# Redesigning a minibinder against a GSKIP domain-containing protein

The target is a GSKIP domain-containing protein from Bdelloidea: MNERSGEQGDFLAEAQLAINDVGDGIVAEKNLSKRLNNPDDMSTGYINIKSNSNKEYCIELSLKGYRIVGYHFDDNNQPSNIYYESLQALLTNESKSYVNSFAESLQQKLFATKHQLEQDQDNDDDDDDDKDHNSNSDKQNKE

The starting minibinder is: MSREELLRRAVERVKERLPELKGISREVIRFYLEIGFKMGPRGMSEELLTEIIVNAVVNVLRN

Every structure and outcome here is a computer prediction, with nothing measured at the bench.

## 1. Position 43

Is mutating the binder's glycine 43 to alanine worth it? Not for binding; no change is expected, and the starting design remains the incumbent. This loop glycine makes a backbone hydrogen bond to target Ser86, whereas alanine only grazes Ser86 and Gln88. The bond looks dispensable.

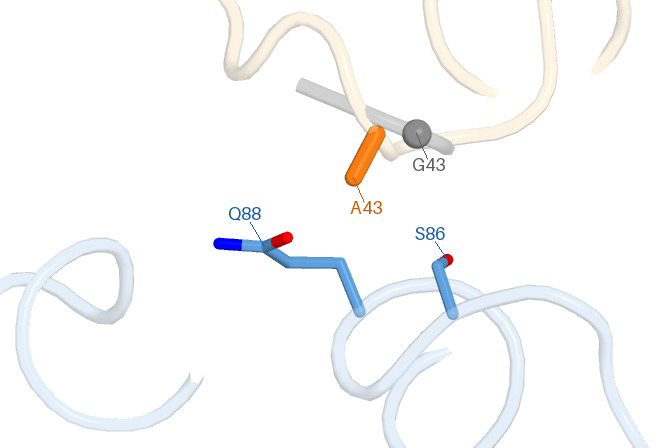
Glycine 43 to alanine, with the old residue in gray, the new in orange and target Ser86 and Gln88 in blue. Throughout, dashed lines are the polar contacts of just the one model drawn; the description keeps to bonds found in a majority of the models.

## 2. Positions 36 and 44

How does glycine 36 to methionine, plus methionine 44 to histidine, compare with the incumbent? It probably underperforms badly. Gly36 in helix 2 brushes target Leu106, and loop residue Met44 brushes target Gln88, Thr92 and Tyr98, but the mutant cannot be placed reliably. Position 36 may lack room for a side chain, though either mutation could be responsible.

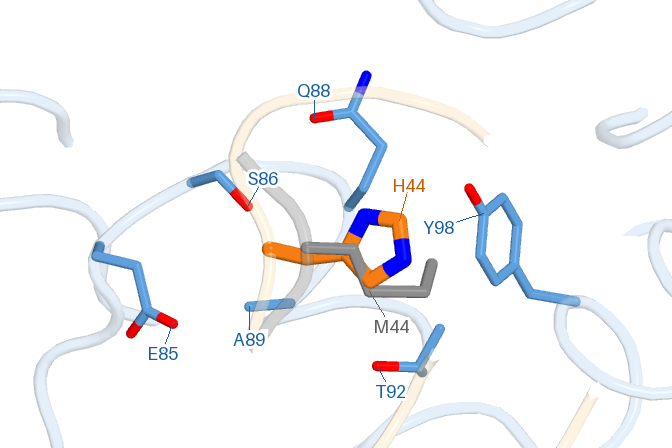
Methionine 44 to histidine, overlaid on the earlier pose near target Gln88, Thr92 and Tyr98.

## 3. Position 53

In what direction, if any, does isoleucine 53 to arginine move binding? It is predicted to stay put. Both side chains reach from helix 3 to target Leu106, so arginine's hydrocarbon stem may stand in for isoleucine.

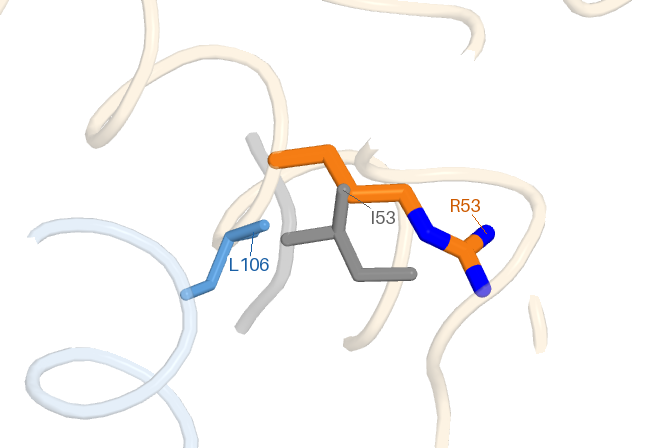
Isoleucine 53 to arginine beside target Leu106.

## 4. Position 60

True or false: valine 60 to glutamine weakens the binder? True, predicted binding is far weaker. Val60 in helix 3 nestles against target Gln107, Leu110 and Phe111, while the mutant has no convincing bound arrangement. A longer, polar side chain probably suits this largely greasy spot poorly.

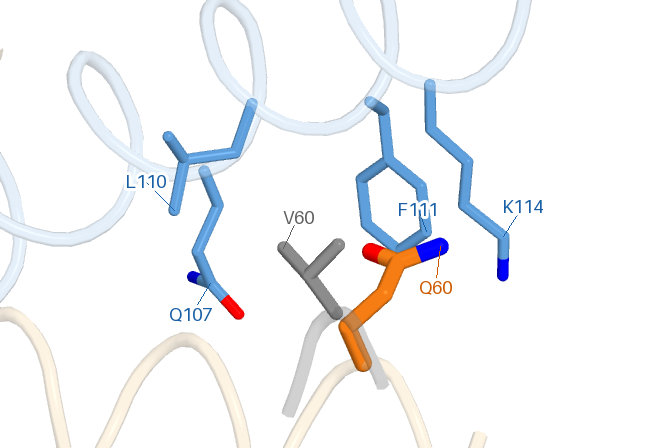
Valine 60 to glutamine, overlaid on the earlier pose near target Gln107, Leu110, Phe111 and Lys114.

## 5. Positions 35 and 60

Is isoleucine 35 to serine, with valine 60 to phenylalanine, worthwhile? Probably not; binding is predicted to fall sharply. Ile35 in helix 2 lies against target Lys109, Leu110 and Thr113, sharing Leu110 with binder Val60. The mutant's placement is uncertain. Serine may remove useful hydrophobic surface, phenylalanine may be too bulky, or both.

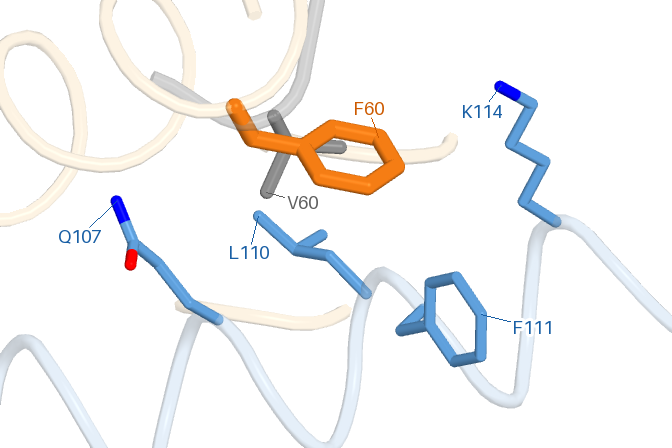
Valine 60 to phenylalanine with target Gln107, Leu110, Phe111 and Lys114.

## 6. Position 53

How does isoleucine 53 to leucine measure up? It probably matches the incumbent. Leucine keeps the contact with target Leu106. Elsewhere, helix 2 loses some packing while binder Met44, Ala56 and Val60 gain some, in what looks like an even trade.

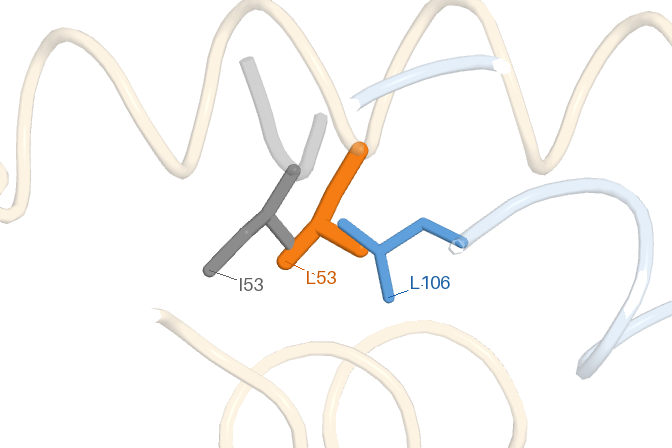
Isoleucine 53 to leucine next to target Leu106.

## 7. Position 44

Which way does methionine 44 to tyrosine push binding? Neither way, by prediction. Where methionine only skims the surface, tyrosine rests against target Thr92, Tyr98, Val99 and Phe102. The contacts do not explain why this brings no gain, and the starting design stays.

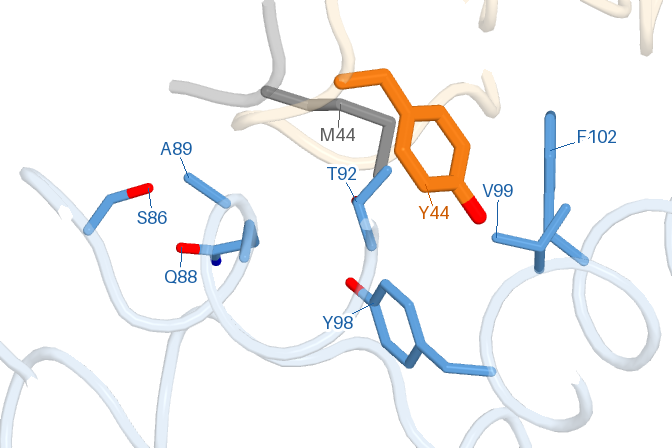
Methionine 44 to tyrosine among target Thr92, Tyr98, Val99 and Phe102.

## 8. Position 39

True or false: methionine 39 to alanine weakens the binder? False, it is predicted to bind more strongly and becomes the incumbent. Met39 in helix 2 leans on target Leu106 and Lys109, while alanine hardly reaches Phe102 and Leu106.

Binder Ala56 now meets target Gln107, binder Val60 trades that residue for target Lys114, and binder Ile52 leaves target Val99. The smaller side chain may let the helices settle better, although similar shifts appear in mutants that gain nothing.

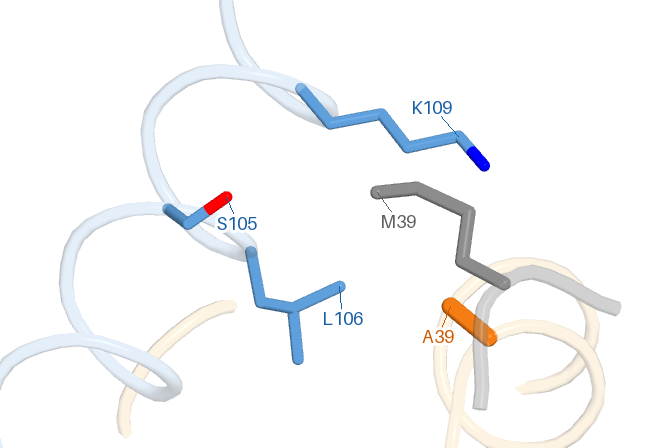
Methionine 39 to alanine with target Ser105, Leu106 and Lys109.

## 9. Positions 35 and 42

Is it worth adding isoleucine 35 to methionine and arginine 42 to alanine? Not for binding, where no change is expected. Met35 keeps target Leu110 and swaps Lys109 for Thr113. In the loop, Arg42 has no lasting partner, while Ala42 makes a backbone hydrogen bond to target Ser86. That kind of bond again seems to matter little.

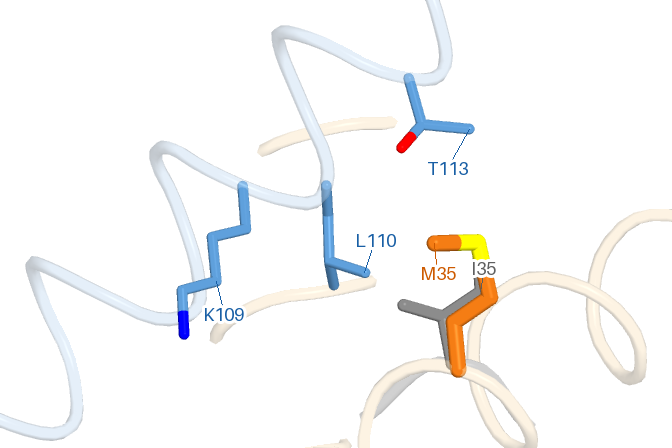
Isoleucine 35 to methionine beside target Lys109, Leu110 and Thr113.

## 10. Positions 31 and 56

How does phenylalanine 31 to glutamate, with alanine 56 to leucine, fare against the incumbent? It probably does far worse. Phe31 in helix 2 covers target Thr113 and Leu117, and Ala56 in helix 3 fits against target Leu106 and Gln107. No dependable complex emerges for the mutant. Charge on a hydrophobic patch and crowding at a close approach are both plausible causes.

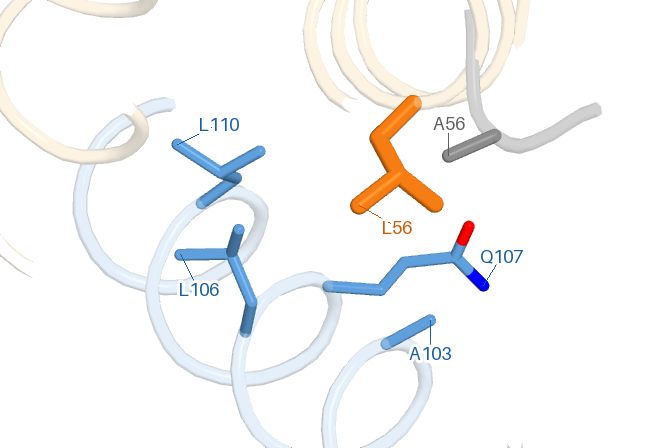
Alanine 56 to leucine with target Ala103, Leu106, Gln107 and Leu110.

## 11. Positions 57 and 60

Where do valine 57 to isoleucine and valine 60 to lysine take binding? Steeply downward, the prediction says. Val57 only grazes target Leu110, but binder Val60 contacts target Leu110, Phe111 and Lys114, with a backbone hydrogen bond to the last. The mutant finds no clear seat. A positive charge beside that lysine is the likelier culprit, though it is not tested alone.

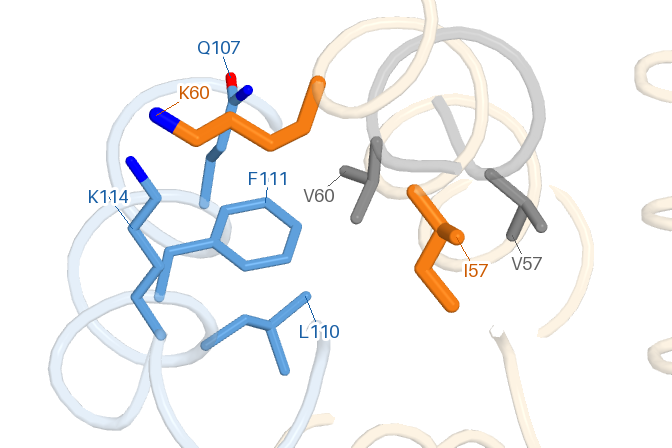
Valine 57 to isoleucine and valine 60 to lysine near target Leu110, Phe111 and Lys114.

## 12. Positions 36 and 42

Does glycine 36 to tryptophan, plus arginine 42 to serine, pay off? Probably not; predicted binding drops heavily, and the binder's placement becomes unreliable. In the incumbent, Arg42 has no steady contact and Gly36 just touches target Leu106. Crowding at position 36 would fit both this result and mutant 2, but neither isolates it.

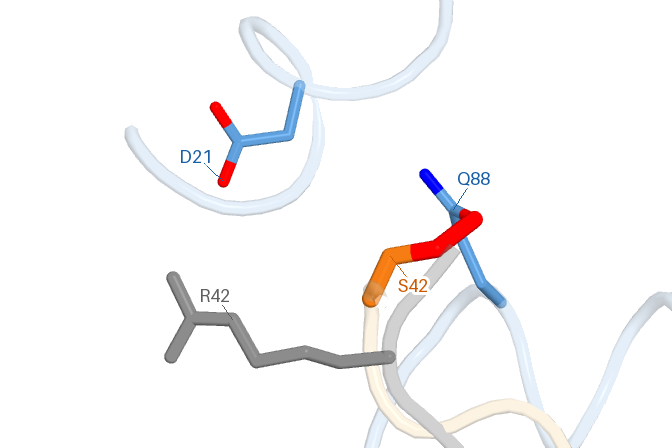
Arginine 42 to serine with target Asp21 and Gln88.

## 13. Positions 44 and 52

How does methionine 44 to asparagine, with isoleucine 52 to glutamine, compare? It probably falls far short of the incumbent. There, Met44 rests on target Thr92 and Phe102, and Ile52 in helix 3 on target Phe102 and Ala103. The mutant docks differently, with Asn44 disengaged and Gln52 brushing target Leu110. Together, the polar amides probably spoil the hydrophobic cover over target Phe102.

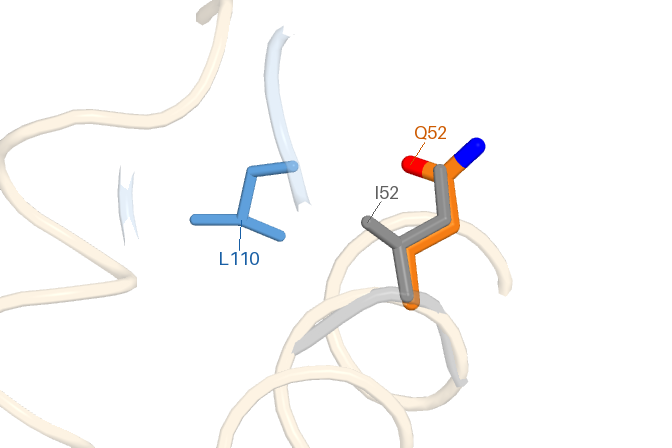
Isoleucine 52 to glutamine near target Leu110, with the old binder overlaid on the new pose.

## 14. Positions 39 and 41

True or false: alanine 39 to methionine, with proline 41 to serine, weakens the binder? False, predicted binding strengthens, and both mutations enter the incumbent. Where alanine hardly touches, the restored Met39 presses on target Ser105 and Leu106, rather than its original Leu106 and Lys109. In the loop, Ser41 keeps proline's contact with target Phe102 but drops Gln88.

Since removing Met39 helps in mutant 8, its value seems to depend on its surroundings. A more flexible loop may let it sit better, but neither mutation can take sole credit.

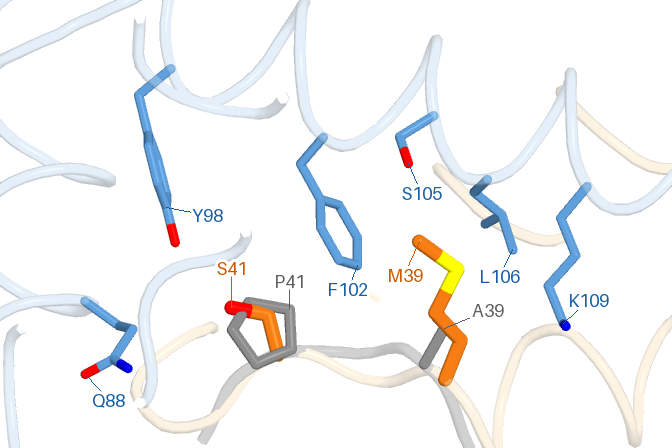
Alanine 39 to methionine and proline 41 to serine with target Gln88, Phe102, Ser105 and Leu106.

## 15. Position 26

In what direction does arginine 26 to leucine move binding? Downward, by prediction. Neither side chain at this helix 2 position holds on to the target. However, the incumbent's Arg42 now forms a salt bridge with target Asp21, and the mutant loses it. The effect may be indirect, by a route the contacts do not reveal.

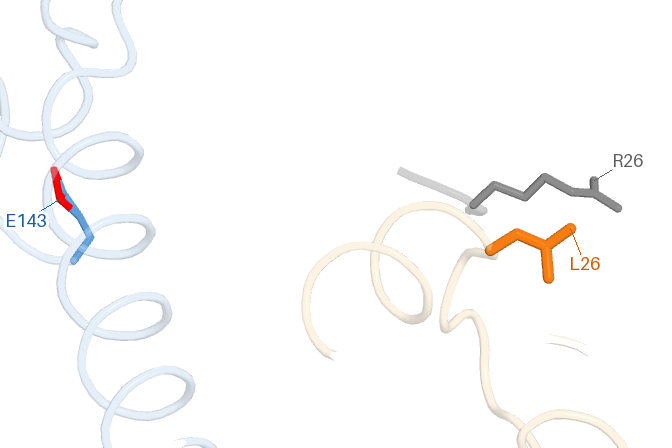
Arginine 26 to leucine, shown with target Glu143.

## 16. Position 31

True or false: phenylalanine 31 to glutamine weakens the binder? True, weaker binding is predicted. The ring lies against target Thr113 and Leu117, whereas glutamine makes no lasting contact, and binder Tyr32 also loses target Thr113. This end of the interface appears to need hydrophobic packing.

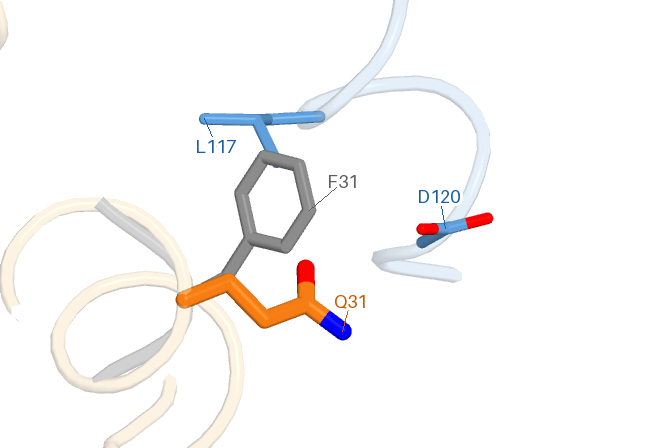
Phenylalanine 31 to glutamine near target Leu117 and Asp120, with the old binder overlaid on the new pose.

## 17. Positions 26 and 42

Are arginine 26 to histidine and arginine 42 to tyrosine worth making? Probably not; binding is predicted to fall. Position 26 still has no steady contact, while Tyr42 exchanges the salt bridge to target Asp21 for packing on Ser86. Losing positive charge against this acidic target may hurt at either position.

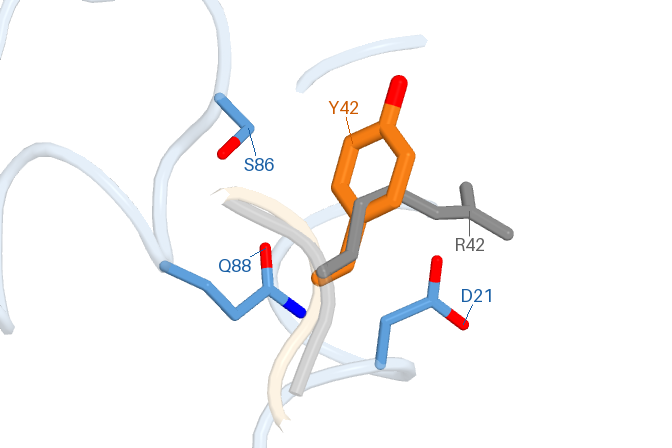
Arginine 42 to tyrosine with target Asp21, Ser86 and Gln88.

## 18. Positions 49 and 60

How does leucine 49 to phenylalanine, with valine 60 to isoleucine, compare with the incumbent? It probably underperforms by a wide margin. Both helix 3 positions keep their target partners: Phe102 for position 49, and Leu110, Phe111 and Lys114 for position 60. Yet among other shifts, binder Ser41 loses target Phe102, binder Asn63 loses target Phe111, and binder Met39 moves from target Ser105 to Lys109. Extra bulk at either site may disturb a close fit.

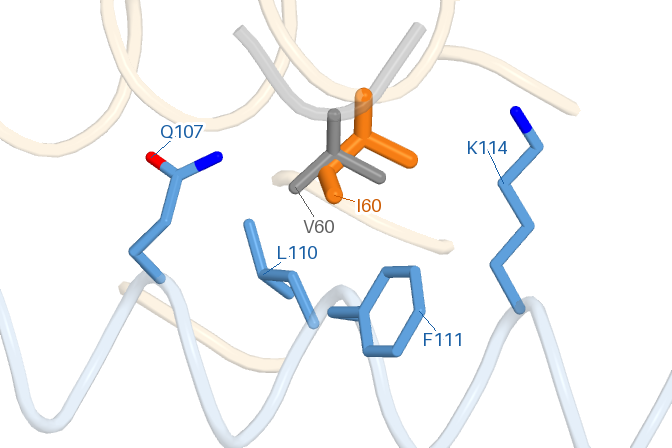
Valine 60 to isoleucine beside target Gln107, Leu110, Phe111 and Lys114.

## What this target wants

The best design is mutant 14: MSREELLRRAVERVKERLPELKGISREVIRFYLEIGFKMGSRGMSEELLTEIIVNAVVNVLRN

It is predicted to bind far better than the start. Because position 39 returns to methionine, the only net mutation is proline 41 to serine.

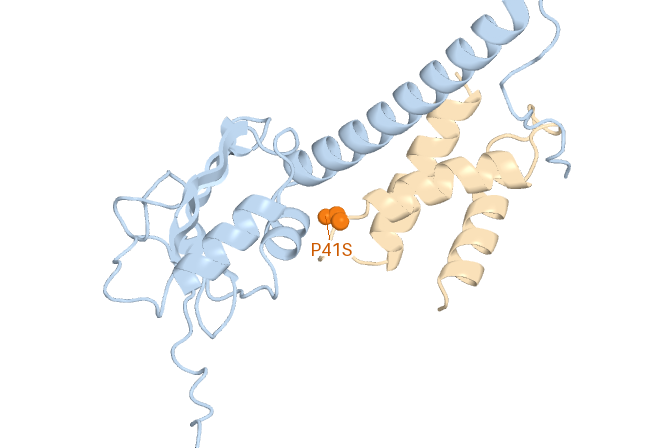
The final complex, with the target in pale blue, the binder in pale orange and the mutated Ser41 side chain as orange spheres.

The predictions favor a close hydrophobic fit along the target helix from Phe102 to Leu117. Binder helix 2 supplies aromatic Phe31 and Tyr32 and aliphatic Ile35 and Met39. Helix 3 adds Leu49, Ile52, Ala56 and a compact Val60, while its Asn59 hydrogen bonds to target Gln107. In the loop, they favor serine over proline at 41, with Arg42 reaching target Asp21. Binder Arg26 also seems worth keeping.

Position 53 accepts leucine or arginine, 43 accepts alanine and 44 accepts tyrosine, all without predicted gain. The predictions disfavor polar replacements at 31 and 60. Less certainly, since the evidence comes from paired mutations, they also disfavor polar residues at 35, 44 and 52 and added bulk at 36, 49, 56 and 60.